# Designing a minibinder against an Smr domain-containing protein

The target is an Smr domain-containing protein from Acidobacteriota: MPRRRHPTISIPVINLETGMPPVHQALAHLDRELAAAREHRHAILKLIHGYGSTGRGGDIRIAVQKRLRELQDQGAIRQCIFGEDWSMTDTNTWILLKAHPALKTDPDLGKRNQGITIVVL

The starting binder is: MSHPEMAALVQRIAARLDAHRAGEGGDTARELIRMVEEAQREARAPSDDVGALLFQLQIMLDILQQ

A model of the two together, with the target as the first chain:
């Protein structure tokens, strides 16, 4: 059981930047977690990939977001909402909140935290 | 109120809710609830897209009341 998950939110939280890995390792980790989430039938994942004002966090964010857009275009995920759009001013955000009410308590909602992304499987 | 005016009002309330949840801004939860409820009353005039705005307002109310 991953002890790094936060039980106060109802969705799995996956930290892709732990240990400041090279981008290819972060992407491999993302792919494994997406596969695991599908197997365990999770509807939502929260990814932590960092914001990258300096160093590798920015490279991880860019690569992860690019991979997620590609997966969405392929139909492998339904949607992703980047942290800068995770806001009540964003139509996709509050439509998702209707479908998944537990997300209303997410501490990043409204903060536009560029270091996270919400993935809908 | 026209749909563009109502949509702008709803966006302003949503931005103030975001700020409130982040610990920024000067609004109390009670003030935000009053703004949402007033907007809901003003949105009851018939228009093509009022339903979506009413839905968004209700989500904000749910968040404020939890």
């Amino acid at each position: 059981m991953p002890r790094r998950r936060h039980p106060t939110i109802s969705i799995p939280v996956i930290n892709l930047e732990t240990g400041m890995p090279p981008v290819h390792q972060a992407l491999a980790h993302l792919d494994r977690e997406l596969a695991a989430a599908r197997e365990h039938r999770h509807a939502i994942l929260k990814l932590i990939h960092g914001y990258g004002s300096t160093g590798r966090g920015g490279d991880i964010r860019i690569a992860v977001q690019k991979r997620l857009r590609e997966l969405q275009d392929q139909g492998a995920i339904r949607q992703c909402i980047f942290g800068e759009d995770w806001s009540m001013t964003d139509t996709n955000t509050w439509i998702l909140l209707k479908a998944h009410p537990a997300l209303k308590t997410d501490p990043d909602l409204g903060k536009r935290n560029q270091g996270i992304t919400i993935v809908v499987l | 109120m026209s749909h563009p005016e109502m949509a702008a009002l709803v966006q302003r309330i949503a931005a103030r809710l975001d700020a409130h949840r982040a610990g920024e801004g000067g609004d109390t939860a009670r003030e935000l609830i009053r703004m949402v409820e007033e907007a809901q009353r003003e949105a009851r005039a018939p228009s093509d897209d009022v339903g979506a705005l009413l839905f968004q307002l209700q989500i904000m109310l749910d968040i404020l009341q939890q």

All structures and binding effects here are computed predictions, and experiments might show something different.

## Helix 1 and the binder's C-terminal end

After alanine 15 is changed to glutamate, the binder is predicted to hold the target about as tightly as the starting design, which remains the template (the best design so far). Ala15, on helix 1, only grazes the target's Thr89, so there may be little to lose here. The variant's pose is uncertain.

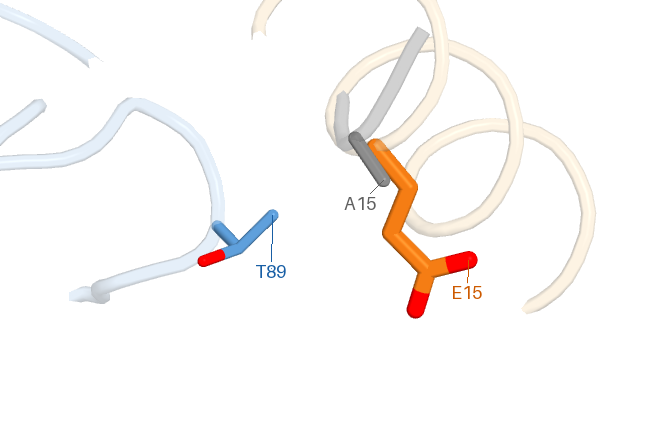
Alanine 15 to glutamate near target Thr89, with the old side chain gray, the new one orange and the target blue. In every panel, a dashed line is a polar contact in that particular model; the text follows the consensus of the predictions, so the two can differ.

Changing alanine 14 to valine pushes predicted binding downward. Ala14 rests against the target's Met88 and Thr89. The variant cannot be placed reliably, but valine's extra methyl groups plausibly crowd this close approach. Alanine stays.

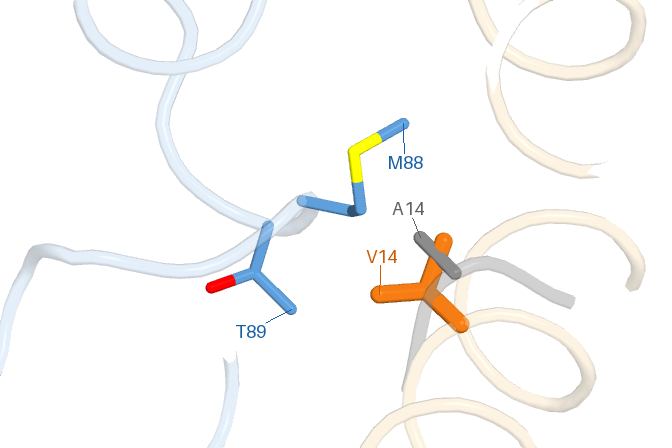
Alanine 14 to valine, beside target Met88 and Thr89.

In terms of modelled binding, glutamine 66 to histidine leaves the binder on par with the template. The terminal Gln66 lies against the target's Lys104 and hydrogen-bonds to its backbone, whereas histidine makes no lasting contact. Elsewhere, the binder's Asp18 gains a salt bridge to target Arg112 but loses its packing on Ser87 and its bond to the Met88 backbone. These changes may offset one another, and the substitution is not kept.

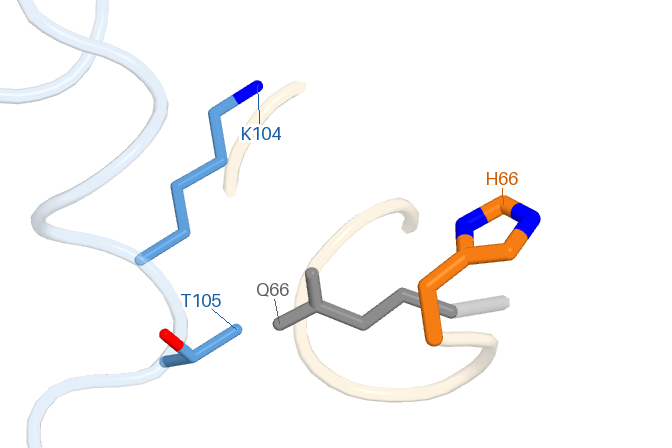
Glutamine 66 to histidine, with target Lys104 and Thr105.

## Around the target's Ser87, Met88 and Trp94

With glutamine 56 changed to valine, the predicted interface is likely worse than the template's. Gln56, on helix 3, hydrogen-bonds to the backbone of target Met88 and leans on Trp94. No dependable pose emerges for the variant, but valine's side chain cannot form that bond, which may explain the loss. Glutamine stays.

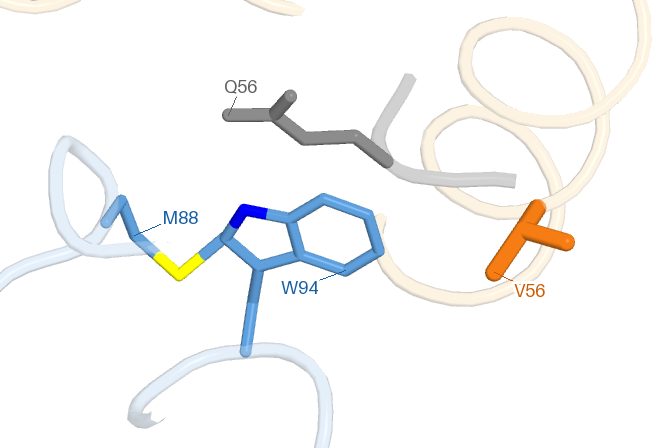
Glutamine 56 to valine, overlaid on the template's pose, with target Met88 and Trp94.

After aspartate 18 becomes threonine, the binder is expected to hold on more loosely than the template. Asp18, on helix 1, hydrogen-bonds to the target's Ser87 and Met88 backbone, and sits against Ser87 and Gly110. Threonine's placement is unresolved, but its neutral hydroxyl is probably a poor stand-in for a carboxylate. The design is set aside.

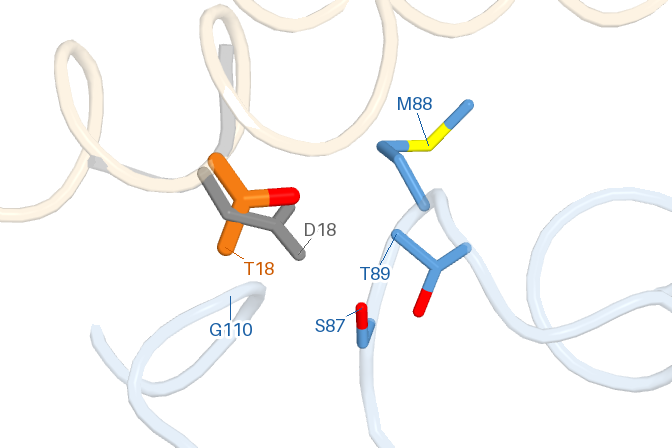
Aspartate 18 to threonine, overlaid on the template's pose, with target Ser87, Met88 and Gly110.

Aspartate 18 to proline also pushes predicted binding downward and is dropped. There is no reliable pose to inspect, but proline lacks a polar side chain for the target's Ser87 and Met88, and it tends to distort a helix.

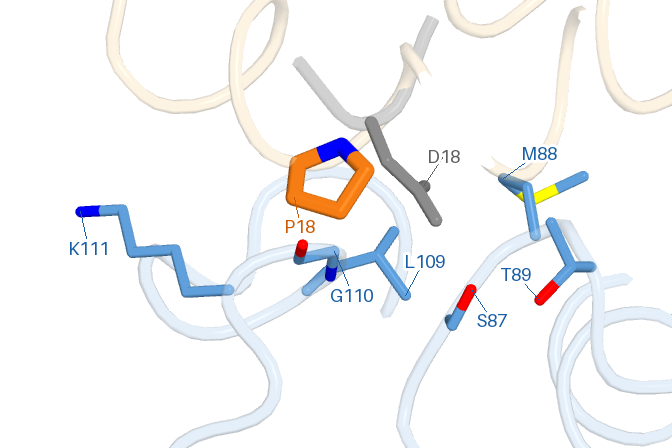
Aspartate 18 to proline, overlaid on the template's pose, with target Ser87 to Thr89 and Leu109 to Lys111.

In terms of predicted binding, phenylalanine 55 to aspartate makes the binder far superior to the template. Phe55, on helix 3, lies against the target's Trp94 and Lys98. Aspartate gives up the tryptophan contact but still touches Lys98 and now forms a salt bridge with it, while the binder's Ile59 gains contact with target Lys104. Pairing with the lysine's positive charge appears to be worth more than covering it with an aromatic ring. This design becomes the template.

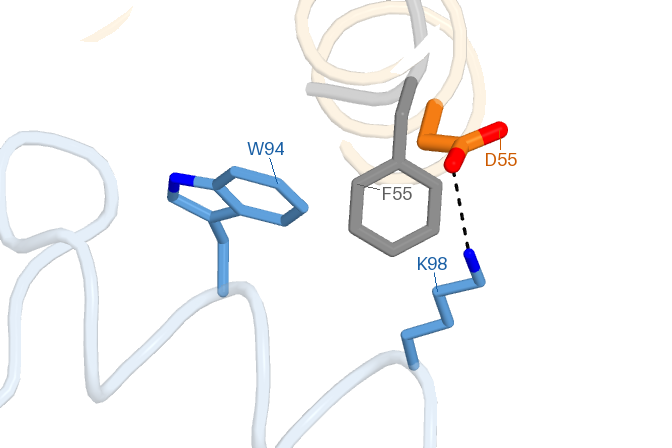
Phenylalanine 55 to aspartate, with target Trp94 and Lys98.

The computed interface for aspartate 18 to leucine is likely far worse than the new template's. The variant's position is uncertain, but leucine would offer only hydrocarbon where the target's Ser87 and Met88 backbone had a hydrogen-bonding partner. Asp18 stays.

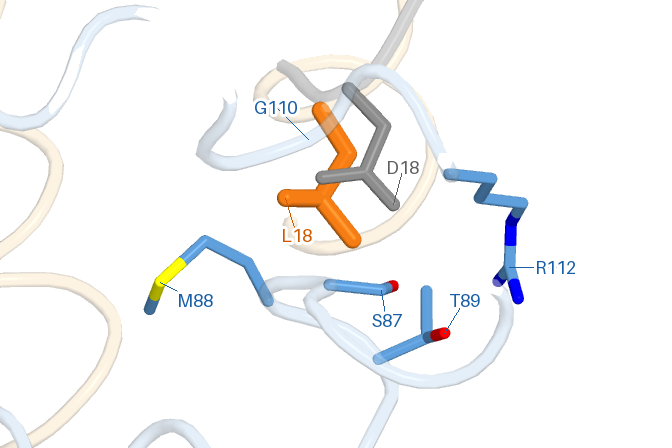
Aspartate 18 to leucine, overlaid on the template's pose, with target Ser87, Met88, Gly110 and Arg112.

## Helix 3 and the loop before it

After proline 46 becomes serine, the binder is predicted to hold on far more tightly than the template. Neither residue makes a steady contact with the target from this loop, so the contacts do not explain the gain. A more flexible loop might help helix 3 settle, but that is conjecture. Ser46 joins Asp55 in the template.

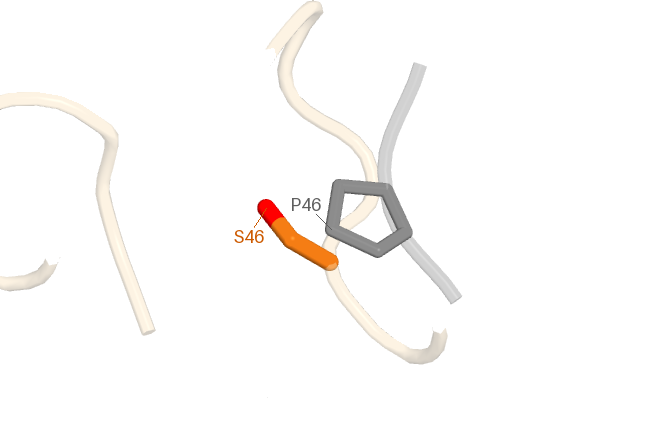
Proline 46 to serine, with no target residue close enough to draw.

Alanine 52 to methionine basically leaves predicted binding where it was. Both side chains touch the target's Trp94 from helix 3, and methionine's extra length finds no new partner. The template keeps alanine.

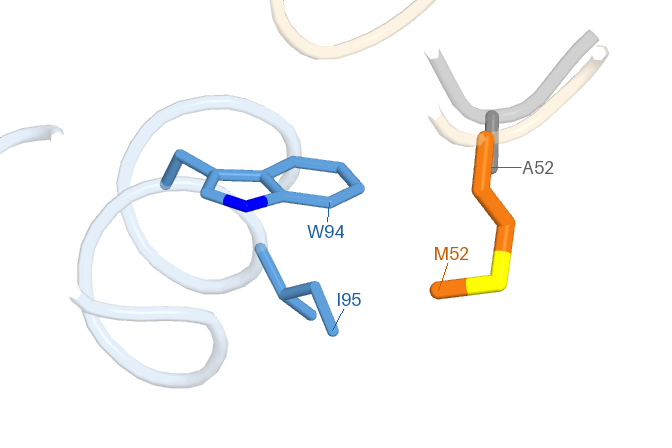
Alanine 52 to methionine, with target Trp94 and Ile95.

In modelled binding, isoleucine 59 to alanine makes the binder far inferior to the template. Ile59 reaches from helix 3 to the target's Met88, Trp94, Leu97, Lys98 and Lys104, while alanine merely brushes Met88. The binder's Arg21 and Gln66 also lose hydrogen bonds to the target backbone at Leu109 and Lys104, although its Asp55 gains contact with Trp94. Vacating this largely hydrophobic patch seems to loosen the wider interface, and the design is dropped.

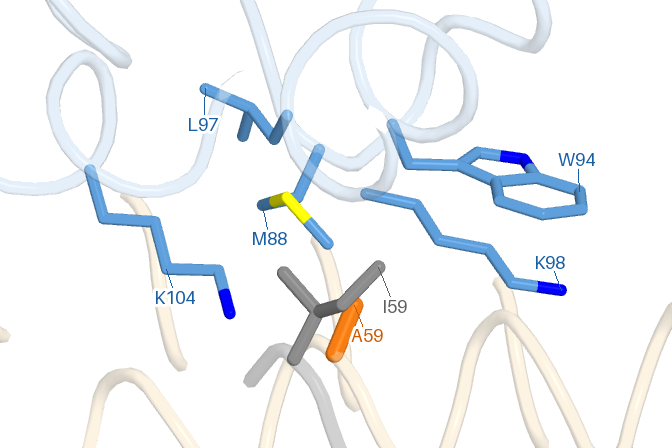
Isoleucine 59 to alanine, among target Met88, Trp94, Leu97, Lys98 and Lys104.

For glutamine 56 to methionine, the predicted interface is likely worse than the template's. Methionine preserves the contact with target Trp94 but loses the hydrogen bond to the Met88 backbone. Together with the valine design, this suggests that packing cannot replace the amide. Gln56 stays.

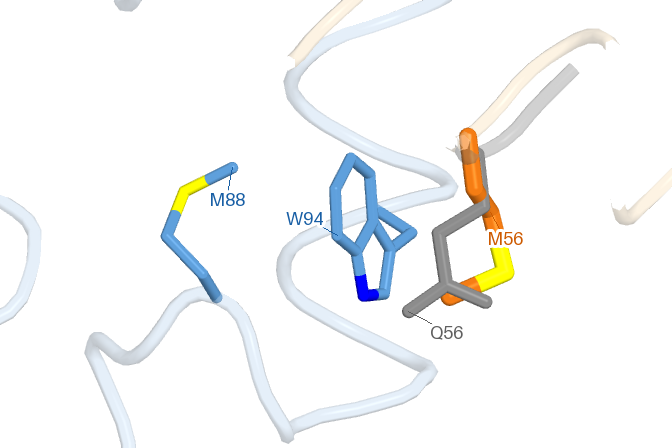
Glutamine 56 to methionine, with target Met88 and Trp94.

After isoleucine 59 becomes leucine, the binder is expected to hold the target more loosely. Leucine still meets the target's Leu97 and Lys104 but loses Met88, Trp94 and Lys98. The two side chains are isomers, so the position of the branch probably matters. The template is unchanged.

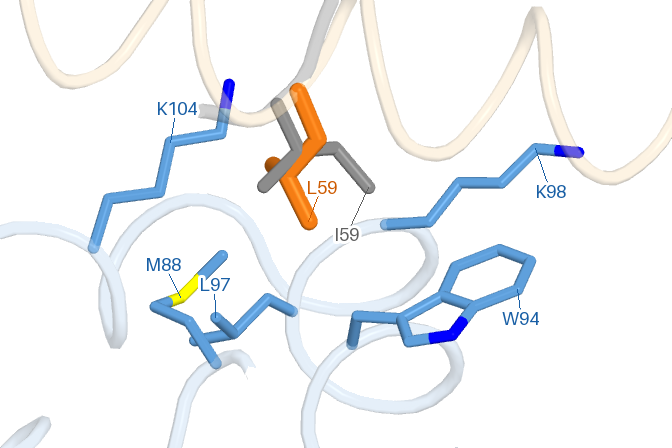
Isoleucine 59 to leucine, among target Met88, Trp94, Leu97, Lys98 and Lys104.

## Where helices 1 and 3 flank the target's Met88

Alanine 14 to methionine pushes predicted binding sharply downward and is not kept. As with valine, no trustworthy pose results. Both designs suggest that the space against the target's Met88 and Thr89 admits little more than a methyl group.

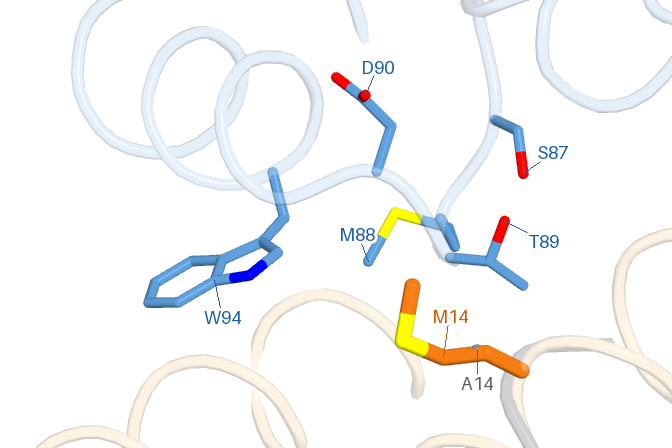
Alanine 14 to methionine, overlaid on the template's pose, with target Ser87 to Asp90 and Trp94.

In terms of computed binding, isoleucine 63 to aspartate makes the binder far inferior to the template. Ile63, late in helix 3, nestles against the target's Met88 and Lys104. Aspartate's contacts cannot be assigned, but trading hydrophobic packing for a charge beside methionine is presumably costly, even with a lysine nearby. Isoleucine stays.

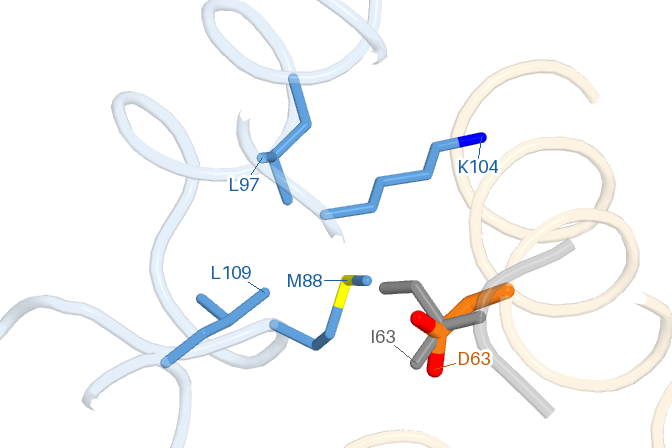
Isoleucine 63 to aspartate, with target Met88, Leu97, Lys104 and Leu109.

The modelled interface for aspartate 18 to serine is likely far worse than the template's. Serine keeps the hydrogen bonds to target Ser87 and the Met88 backbone. However, it loses the packing on Ser87 and Gly110, and the salt bridge to Arg112 that aspartate makes in this template. The binder's Gln11 and Ala14 also stop packing against target Thr89. Hydrogen bonds alone thus seem insufficient without aspartate's shape and charge, and Asp18 is retained.

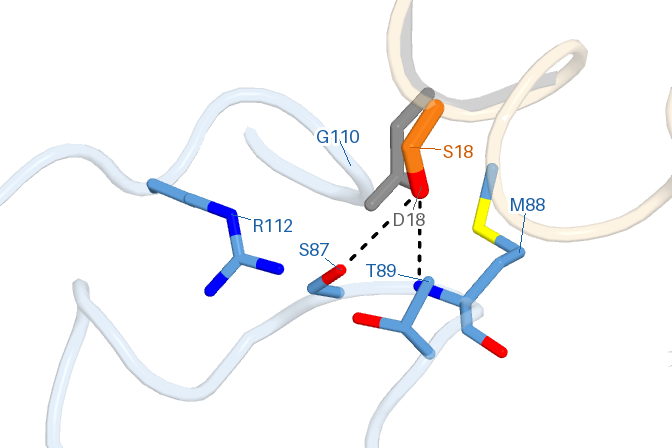
Aspartate 18 to serine, with target Ser87, Met88, Thr89, Gly110 and Arg112.

After alanine 52 becomes tryptophan, the binder is predicted to hold on about as tightly as the template. The large ring keeps alanine's contact with target Trp94 and adds Ile95 and Lys98. Touching more of the target brings no evident benefit here, and alanine stays.

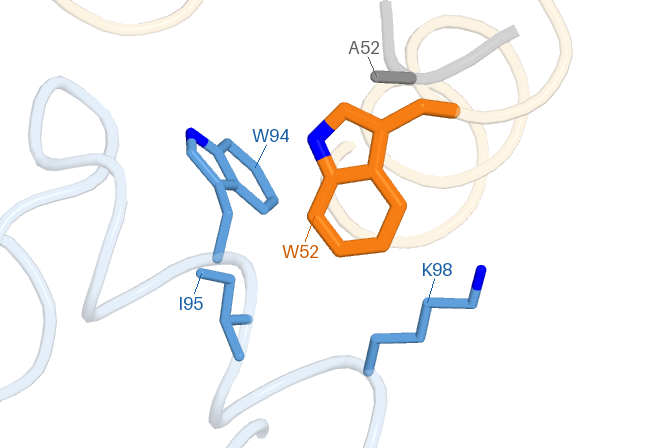
Alanine 52 to tryptophan, with target Trp94, Ile95 and Lys98.

Isoleucine 63 to tryptophan drives predicted binding steeply downward. Tryptophan still lies against the target's Lys104 and adds a hydrogen bond to its backbone, but it loses Met88. As the aspartate design also suggests, a compact hydrophobic contact with that methionine seems to be what counts. Ile63 remains.

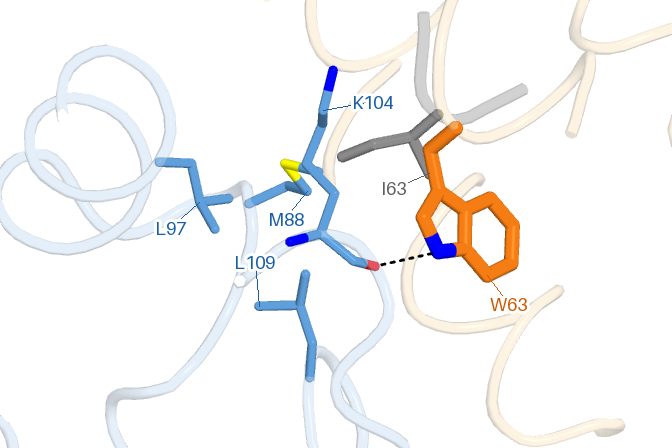
Isoleucine 63 to tryptophan, with target Met88, Leu97, Lys104 and Leu109.

In terms of predicted binding, isoleucine 59 to valine makes the binder superior to the template. Valine keeps the target's Met88, Leu97 and Lys98 while releasing Trp94 and Lys104. Meanwhile, the binder's Asp55 comes to rest on target Trp94, and its Arg21 on target Leu109. Unlike alanine and leucine, valine shares isoleucine's branch at the beta carbon, so it may preserve the fit while its smaller size lets the helices settle closer. The substitution is kept.

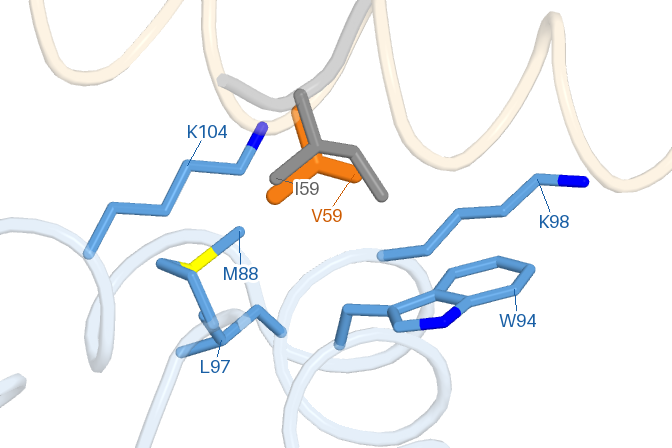
Isoleucine 59 to valine, among target Met88, Trp94, Leu97, Lys98 and Lys104.

## The whole interface

The best design combines proline 46 to serine, phenylalanine 55 to aspartate and isoleucine 59 to valine. It is predicted to bind far better than the starting design, and its interface is modelled with confidence.

Its sequence is: MSHPEMAALVQRIAARLDAHRAGEGGDTARELIRMVEEAQREARASSDDVGALLDQLQVMLDILQQ

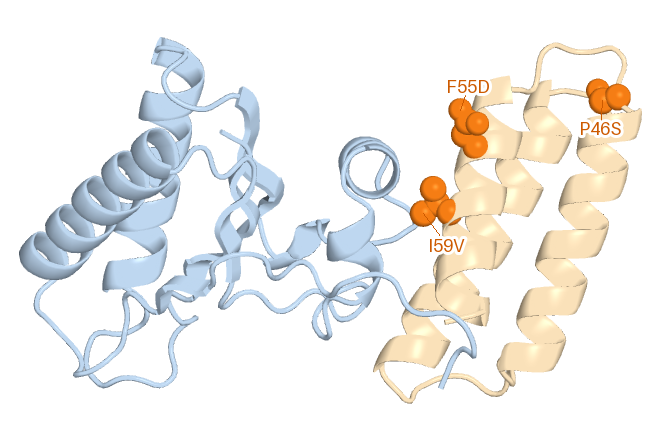
The final complex, with the target pale blue, the binder pale orange and the side chains that differ from the start as orange spheres.

On helix 1, the predictions favor a small alanine at 14 against the target's Met88 and Thr89, and aspartate at 18 to engage Ser87, Gly110 and the Met88 backbone. The binder's Gln11 and Arg21 add hydrogen bonds to the target backbone, though no design tests alternatives to them.

On helix 3, they favor aspartate at 55 opposite the target's Lys98, glutamine at 56 to bond with Met88 and Trp94, and beta-branched hydrophobic residues against Met88: valine at 59 and isoleucine at 63. The binder's Met60 also touches that methionine, and its Asp62 forms a salt bridge with target Lys104, both untested. In the preceding loop, serine is preferred to proline at 46.

The substitutions tried at binder positions 15, 52 and 66 make little predicted difference. What the predictions disfavor is bulk at 14, losing the carboxylate at 18 or the amide at 56, alanine or leucine at 59, and an acidic or bulky aromatic side chain at 63.